# Mutating a minibinder against a KTSC domain-containing protein

The target is a KTSC domain-containing protein from Bacteroidota.

Target sequence: MPSNVIKKFSYNTEQMILTIMFVSGKVYDYFQVPFSIFEGFRSSFSKGGFLNRNIKGKFTCKQRVVI

Starting binder: DDDGGNPAADMAAAARIMQMSWATLSRILSLRESRRERRRLMRYYERVLKAAGPGDVAGQREISRLEMYIVIMFTIIEDKEREARAAAQ

Co-folded model of the target and the binder:
């Protein structure tokens, strides 16, 4: 389905970092994301909706620099 | 909705959408209009992806902005779909 721009994601439980890759290849790290928030994101029917409502603007975000 | 996929129209529509907040877009767009604007954004996004190389700073910024707004449009559509289902009960 070409309408979904989130390609994949991962979560580091020890560092509490949620990593999201977009179709463009751009990668963003969200810091200090509680496991409960990641669990909600993982299980949501709409990853984009969850991201926008519960993660963006609430946790520090940095675009990962590709070496 | 009459959405012929005209490249110039898609770019102009994206420019208008990307000047508005999520709250404004949610308020002014119907479900049908939200779906149409998402399609227009997606077509424009695909074109920018194909056109922008790694060194194209303006193109790479546009990609990032488009991804943000496409996520916003997904959110708006899901909310409106939920509202429509609730109203039908």
């Amino acid at each position: 389905m070409p309408s979904n721009v989130i390609k994949k994601f991962s979560y580091n439980t020890e560092q509490m970092i949620l990593t999201i890759m977009f179709v463009s290849g751009k990668v963003y790290d969200y810091f200090q994301v509680p496991f409960s928030i990641f669990e909600g994101f993982r299980s949501s029917f709409s990853k984009g909706g969850f991201l926008n409502r519960n993660i963006k603007g609430k946790f520090t975000c940095k675009q990962r620099v590709v070496i | 909705d009459d959405d012929g996929g005209n490249p110039a129209a898609d770019m102009a529509a994206a420019a208008r959408i990307m000047q508005m907040s999520w709250a404004t877009l949610s308020r002014i767009l119907s479900l049908r209009e939200s779906r149409r604007e998402r399609r227009r954004l997606m077509r424009y996004y695909e074109r920018v992806l194909k056109a922008a190389g790694p060194g194209d700073v303006a193109g790479q910024r546009e990609i990032s902005r488009l991804e943000m707004y496409i996520v916003i449009m997904f959110t708006i559509i899901e909310d409106k779909e939920r509202e429509a289902r609730a109203a039908a009960q």

All structures and outcomes here are computed predictions, not measurements.

## Tyrosine 45 to valine, leucine 49 to tyrosine, valine 71 to alanine, isoleucine 72 to glutamine

What do these binder mutations do together? They are predicted to weaken binding. In the starting design, Tyr45 meets target Val5 and Ser24, Leu49 touches target Ser24, Val71 rests against target Gly48 and Asn52, and Ile72 grazes that asparagine. The mutant cannot be placed reliably, and no single mutation can be blamed.

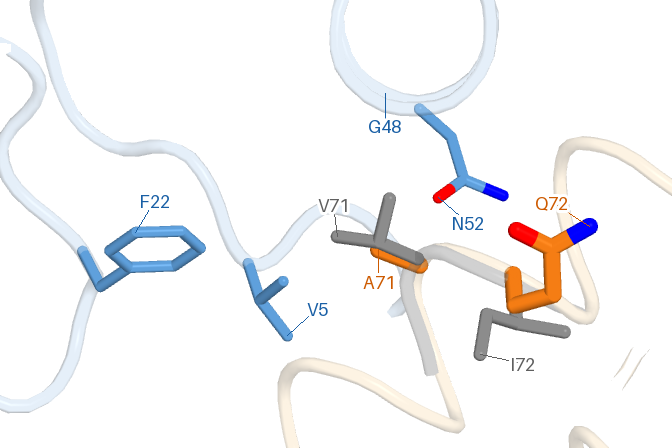
Valine 71 to alanine and isoleucine 72 to glutamine, overlaid on the earlier pose, with old side chains gray, new ones orange, and target Val5, Phe22, Gly48 and Asn52 blue. The close-ups each come from a single predicted structure, whose polar contacts are dashed; some don't hold up in repeat predictions, and the text doesn't count them.

## Glutamine 60 to phenylalanine

Can a ring replace this amide? The mutant is expected to be a weaker binder. Gln60 hydrogen-bonds to target Lys26, which phenylalanine's side chain cannot do. That may explain the loss, though the new binding geometry is uncertain.

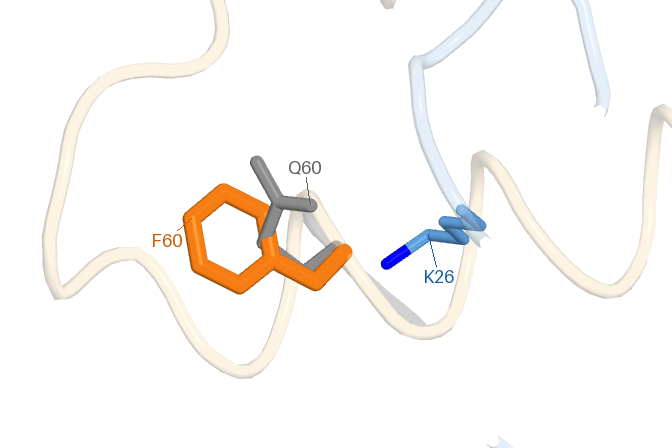
Glutamine 60 to phenylalanine, overlaid on the earlier pose beside target Lys26.

## Glutamate 67 to tyrosine

How does tyrosine fare here? Weaker binding is predicted, with no dependable pose. Glu67 lies against target Phe22 and hydrogen-bonds to the backbone and side chain of target Ser24, an arrangement a bulky ring probably cannot reproduce.

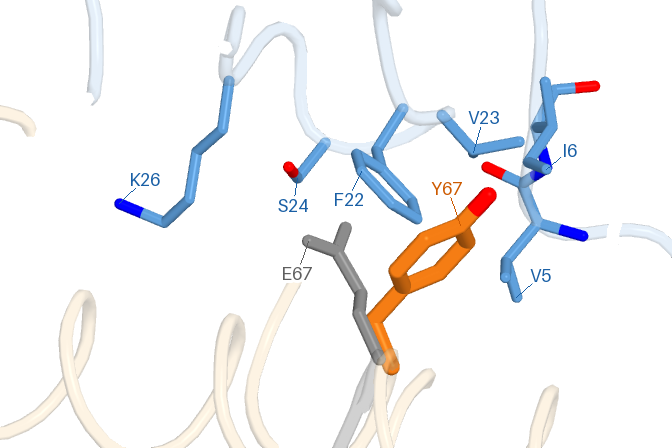
Glutamate 67 to tyrosine, overlaid on the earlier pose near target Phe22 and Ser24.

## Glutamate 78 to threonine

What does a shorter polar residue do? It is predicted to weaken binding. Glu78 touches and hydrogen-bonds to target Ser46. Threonine may lack the reach, although its contacts remain unresolved.

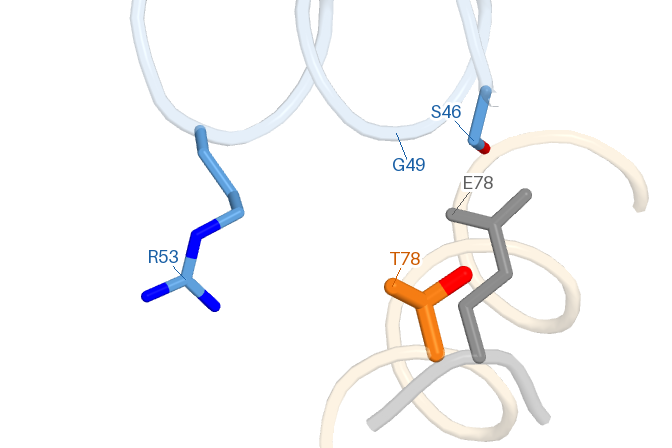
Glutamate 78 to threonine, with target Ser46, Gly49 and Arg53.

## Aspartate 79 to tryptophan

What follows from trading charge for bulk? A weaker binder is expected. Asp79 forms a salt bridge with target Arg53, which neutral tryptophan cannot replace. This is a plausible cause, but the mutant's placement is unclear.

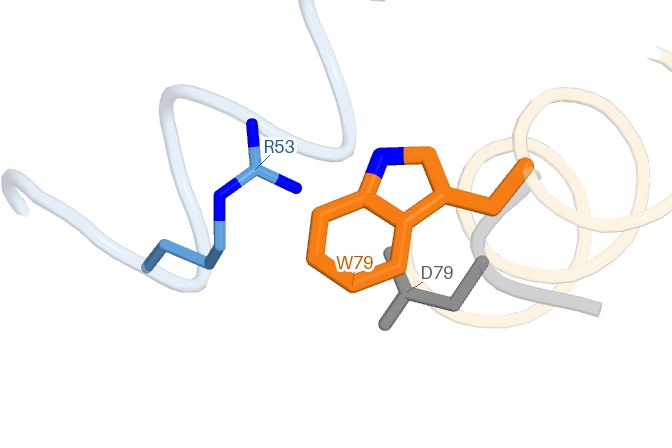
Aspartate 79 to tryptophan, with target Arg53.

## Valine 71 to tyrosine

Does a large aromatic residue suit position 71? The prediction is for weaker binding, without a trustworthy pose. Val71 sits against target Gly48 and Asn52, where a rigid ring may fit poorly. The starting design remains the current lead.

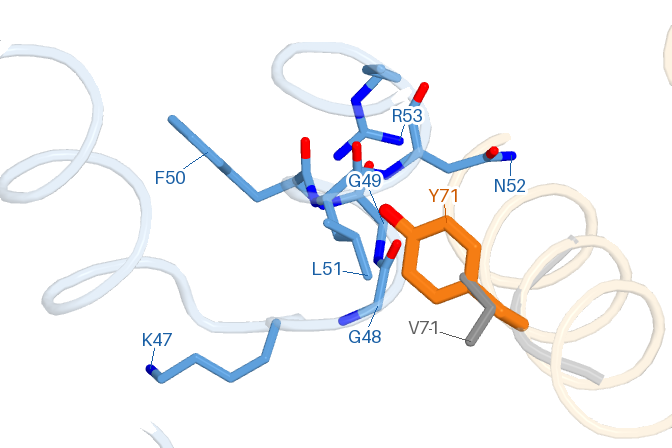
Valine 71 to tyrosine, overlaid on the earlier pose near target Gly48, Leu51 and Asn52.

## Phenylalanine 74 to glutamate

What happens when an acid replaces this ring? The mutation is predicted to strengthen binding greatly. Phe74, in the binder's fourth helix, simply leans on target Ser3 and Asn4. Glu74 still touches that serine, and hydrogen-bonds to it and to the asparagine's backbone. Binder Met42 also gains contact with target Asn4. This polar loop seems to prefer a hydrogen-bond acceptor to a greasy surface. The mutant becomes the current lead.

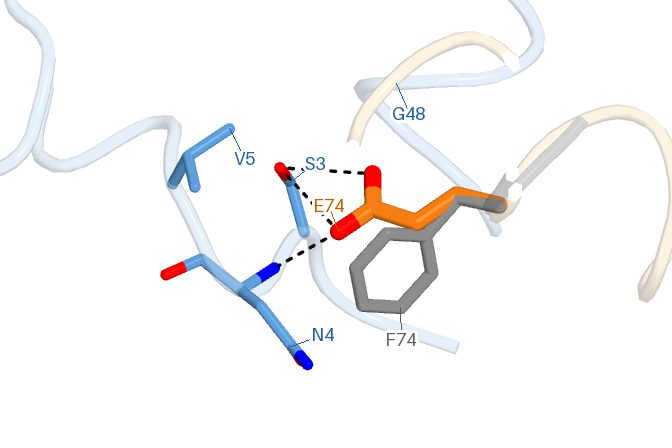
Phenylalanine 74 to glutamate, with target Ser3, Asn4, Val5 and Gly48.

## Tryptophan 22 to leucine, glutamine 60 to tyrosine, glutamate 67 to leucine, isoleucine 70 to valine

How does this set compare with the current lead? It is expected to bind far more weakly, and its position is uncertain. The mutations alter the partners of target Asn52 and Arg53 (binder Trp22), Lys26 (binder Gln60), Phe22 and Ser24 (binder Glu67), and Val5 (binder Glu67 and Ile70). Losing Glu67's hydrogen bonds may contribute.

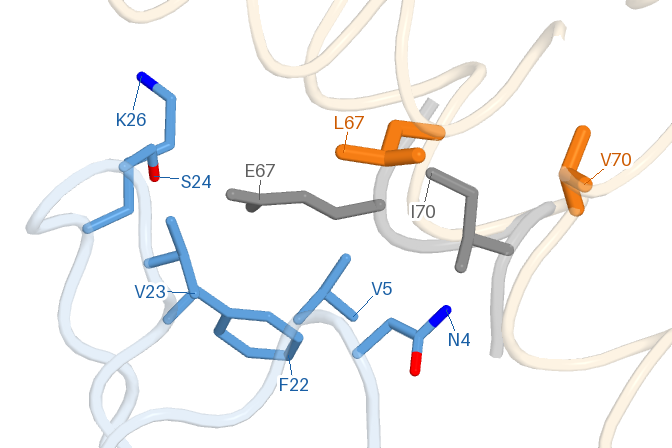
Glutamate 67 to leucine and isoleucine 70 to valine, overlaid on the earlier pose near target Val5, Phe22 and Ser24.

## Tryptophan 22 to tyrosine, leucine 49 to threonine, glutamate 67 to tyrosine, valine 71 to serine

What do hydroxyl-bearing residues bring? Together they are predicted to weaken binding sharply, leaving no clear docking arrangement. Glu67 again loses its carboxylate, while smaller residues at 22, 49 and 71 may loosen packing against target Ser24, Gly48 and Asn52. Their effects cannot be separated.

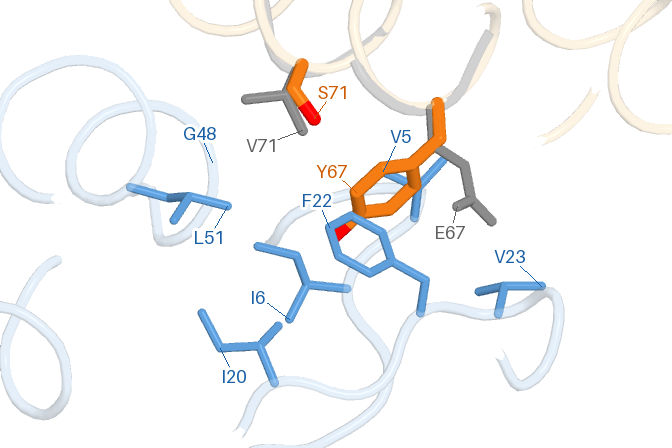
Glutamate 67 to tyrosine and valine 71 to serine, overlaid on the earlier pose near target Val5, Phe22 and Gly48.

## Aspartate 79 to isoleucine

Does a branched hydrocarbon suit this position? A much weaker binder is expected. The salt bridge to target Arg53 disappears, Ile79 finds no lasting partner, and binder Trp22 loses contact with target Asn52 and Arg53. Since tryptophan also fares poorly at 79, the negative charge probably matters.

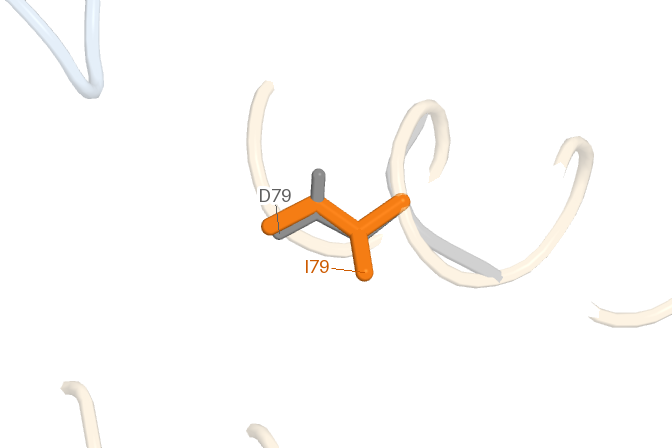
Aspartate 79 to isoleucine, with the old binder overlaid on the new pose and no target residue nearby.

## Glutamine 19 to serine

What does shortening this side chain do? Predicted binding is essentially unchanged. Neither residue, in the binder's first helix, consistently touches the target. The mutation is not kept.

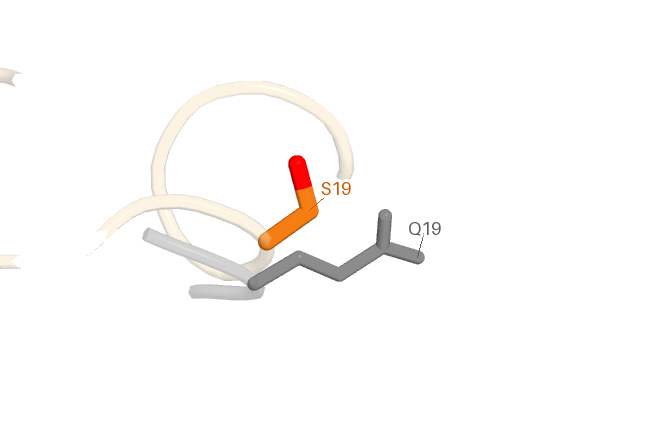
Glutamine 19 to serine, with no target residue nearby.

## Glutamate 37 to tyrosine

Does replacing this acid matter? The mutant is expected to bind about as well as the current lead. Neither side chain engages the target steadily from the binder's third helix, and Glu37 stays.

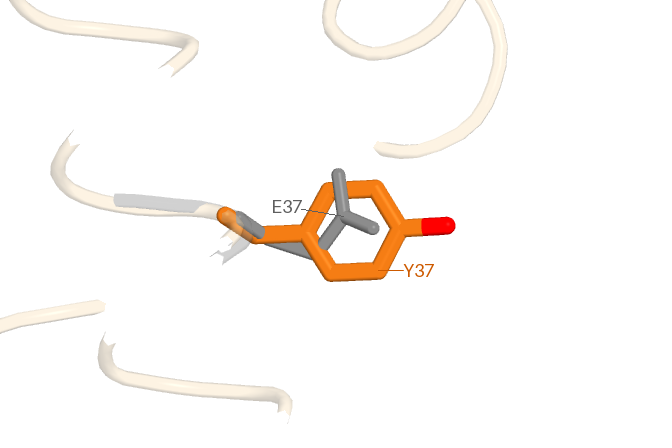
Glutamate 37 to tyrosine, with no target residue nearby.

## Glutamate 74 to leucine

How does leucine compare with glutamate? It is predicted to weaken binding greatly. Leu74 touches target Asn4 but loses the hydrogen bonds to that loop. Contacts also vanish between binder Met42 and target Asn4, and between binder Thr75 and target Arg53. Leucine and phenylalanine both trail glutamate, suggesting that polarity matters here. Glu74 stays.

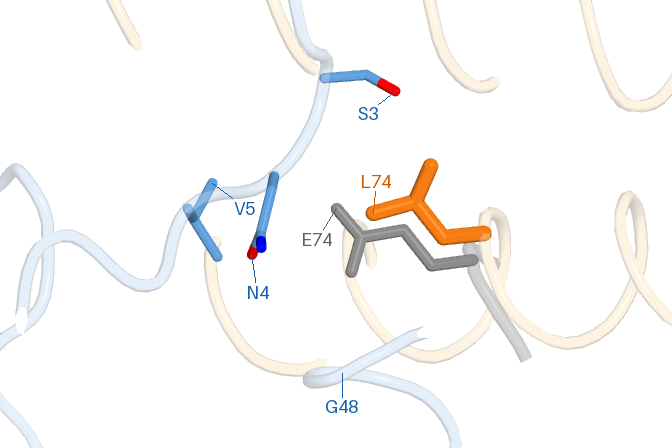
Glutamate 74 to leucine, with target Ser3, Asn4, Val5 and Gly48.

## Isoleucine 17 to valine, tryptophan 22 to glutamate, glutamate 46 to glutamine, valine 71 to methionine

What does this combination yield? It is expected to be a stronger binder. Where Val71 touches target Gly48 and Asn52, Met71 reaches target Val5, Phe22, Gly48 and Leu51, a largely hydrophobic patch. Glu22 replaces tryptophan's packing with a hydrogen bond to target Asn52. Positions 17 and 46 make no persistent contact before or after.

Binder Glu74 and Thr75 gain hydrogen bonds to the backbone of target Gly49. In exchange, Thr75 stops packing there, Glu74 loses its bond to target Asn4, and Glu78 stops packing against target Ser46. Methionine's reach may help, but no mutation is tested alone. All four carry forward in the current lead.

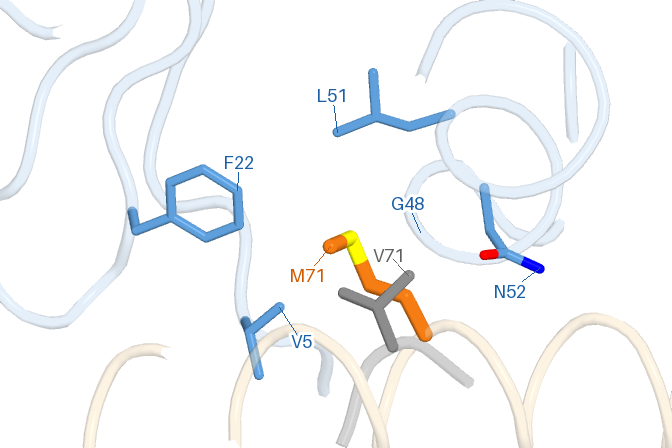
Valine 71 to methionine, with target Val5, Phe22, Gly48, Leu51 and Asn52.

## Methionine 71 to histidine

Can histidine take methionine's place? Much weaker binding is predicted. His71 still touches target Val5, Phe22 and Gly48 but trades target Leu51 for Ile6, while binder Met42 gains contact with target Val5. These contacts alone hardly explain the drop; perhaps a rigid, polar ring suits the patch poorly, as tyrosine also suggests. Met71 stays.

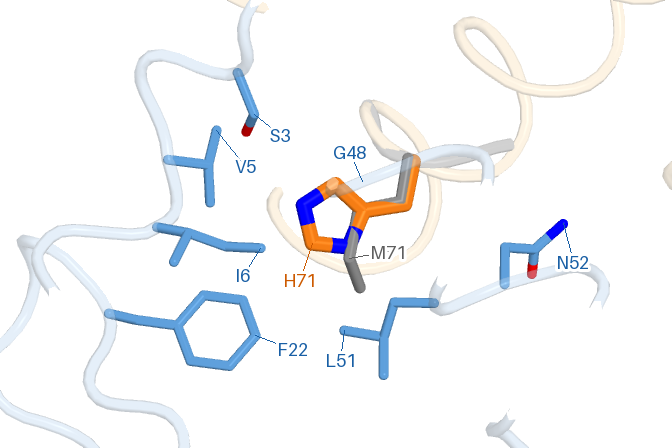
Methionine 71 to histidine, with target Val5, Ile6, Phe22, Gly48 and Leu51.

## Serine 64 to tyrosine, isoleucine 70 to tryptophan, threonine 75 to glycine, glutamate 78 to tryptophan

What comes of reshaping the fourth helix this way? The mutant is expected to be a far weaker binder, with no reliable placement. In the current lead, Ser64 brushes target Lys26 and Tyr28, Ile70 meets target Val5, Thr75 hydrogen-bonds to target Gly49 and Asn52, and Glu78 pairs with target Arg53. Crowding, lost polar bonds and glycine's tendency to loosen helices could all contribute. None of these mutations is kept.

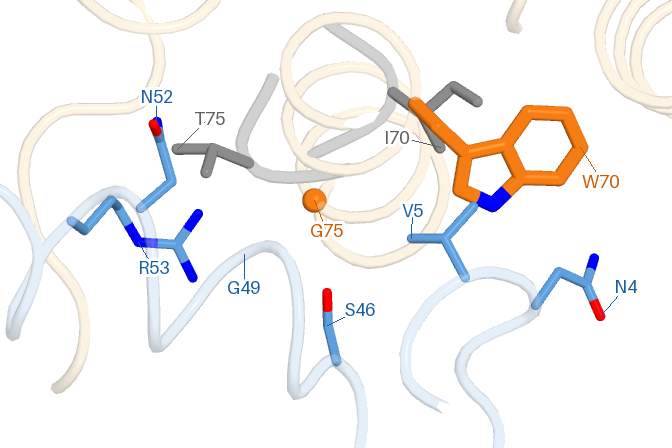
Threonine 75 to glycine and isoleucine 70 to tryptophan, with target Val5, Gly49, Asn52 and Arg53.

## Isoleucine 72 to valine

What does trimming one carbon do? Predicted binding stays about level. Either residue only grazes target Asn52. Binder Glu74 regains its hydrogen bond to the backbone of target Asn4, while binder Thr75 loses contact with target Arg53. Ile72 stays.

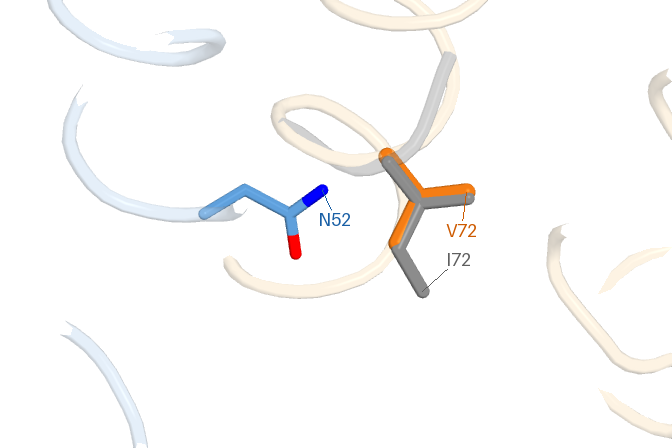
Isoleucine 72 to valine, with target Asn52.

## The resulting design and what the target favors

The best design carries isoleucine 17 to valine, tryptophan 22 to glutamate, glutamate 46 to glutamine, valine 71 to methionine and phenylalanine 74 to glutamate. Its interface is modelled with confidence, and it is predicted to bind far more strongly than the starting design.

Final binder: DDDGGNPAADMAAAARVMQMSEATLSRILSLRESRRERRRLMRYYQRVLKAAGPGDVAGQREISRLEMYIMIMETIIEDKEREARAAAQ

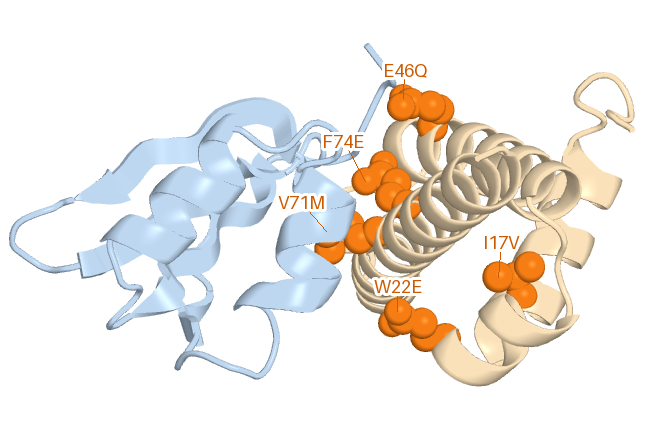
The final complex, with the target pale blue, the binder pale orange and mutated side chains as orange spheres.

The predictions favor an interface carried mainly by the binder's fourth helix, with a hydrophobic center and polar surroundings. Flexible, nonpolar Met71 covers target Val5, Phe22 and Leu51, while binder Ile70 and Tyr45 also meet that valine. The clearest single gain is glutamate at 74, which in the final design hydrogen-bonds to the backbone of target Gly48 and Gly49.

Around this center, the predictions favor hydrogen-bonding side chains: Gln60 for target Lys26, Glu67 for target Ser24 and, with less direct evidence, Glu22 and Thr75 for target Asn52. Acids at 78 and 79 complement target Arg53. They disfavor polar rings at 71, aromatic residues at 60 or 67, threonine at 78, and hydrophobic residues at 74 or 79.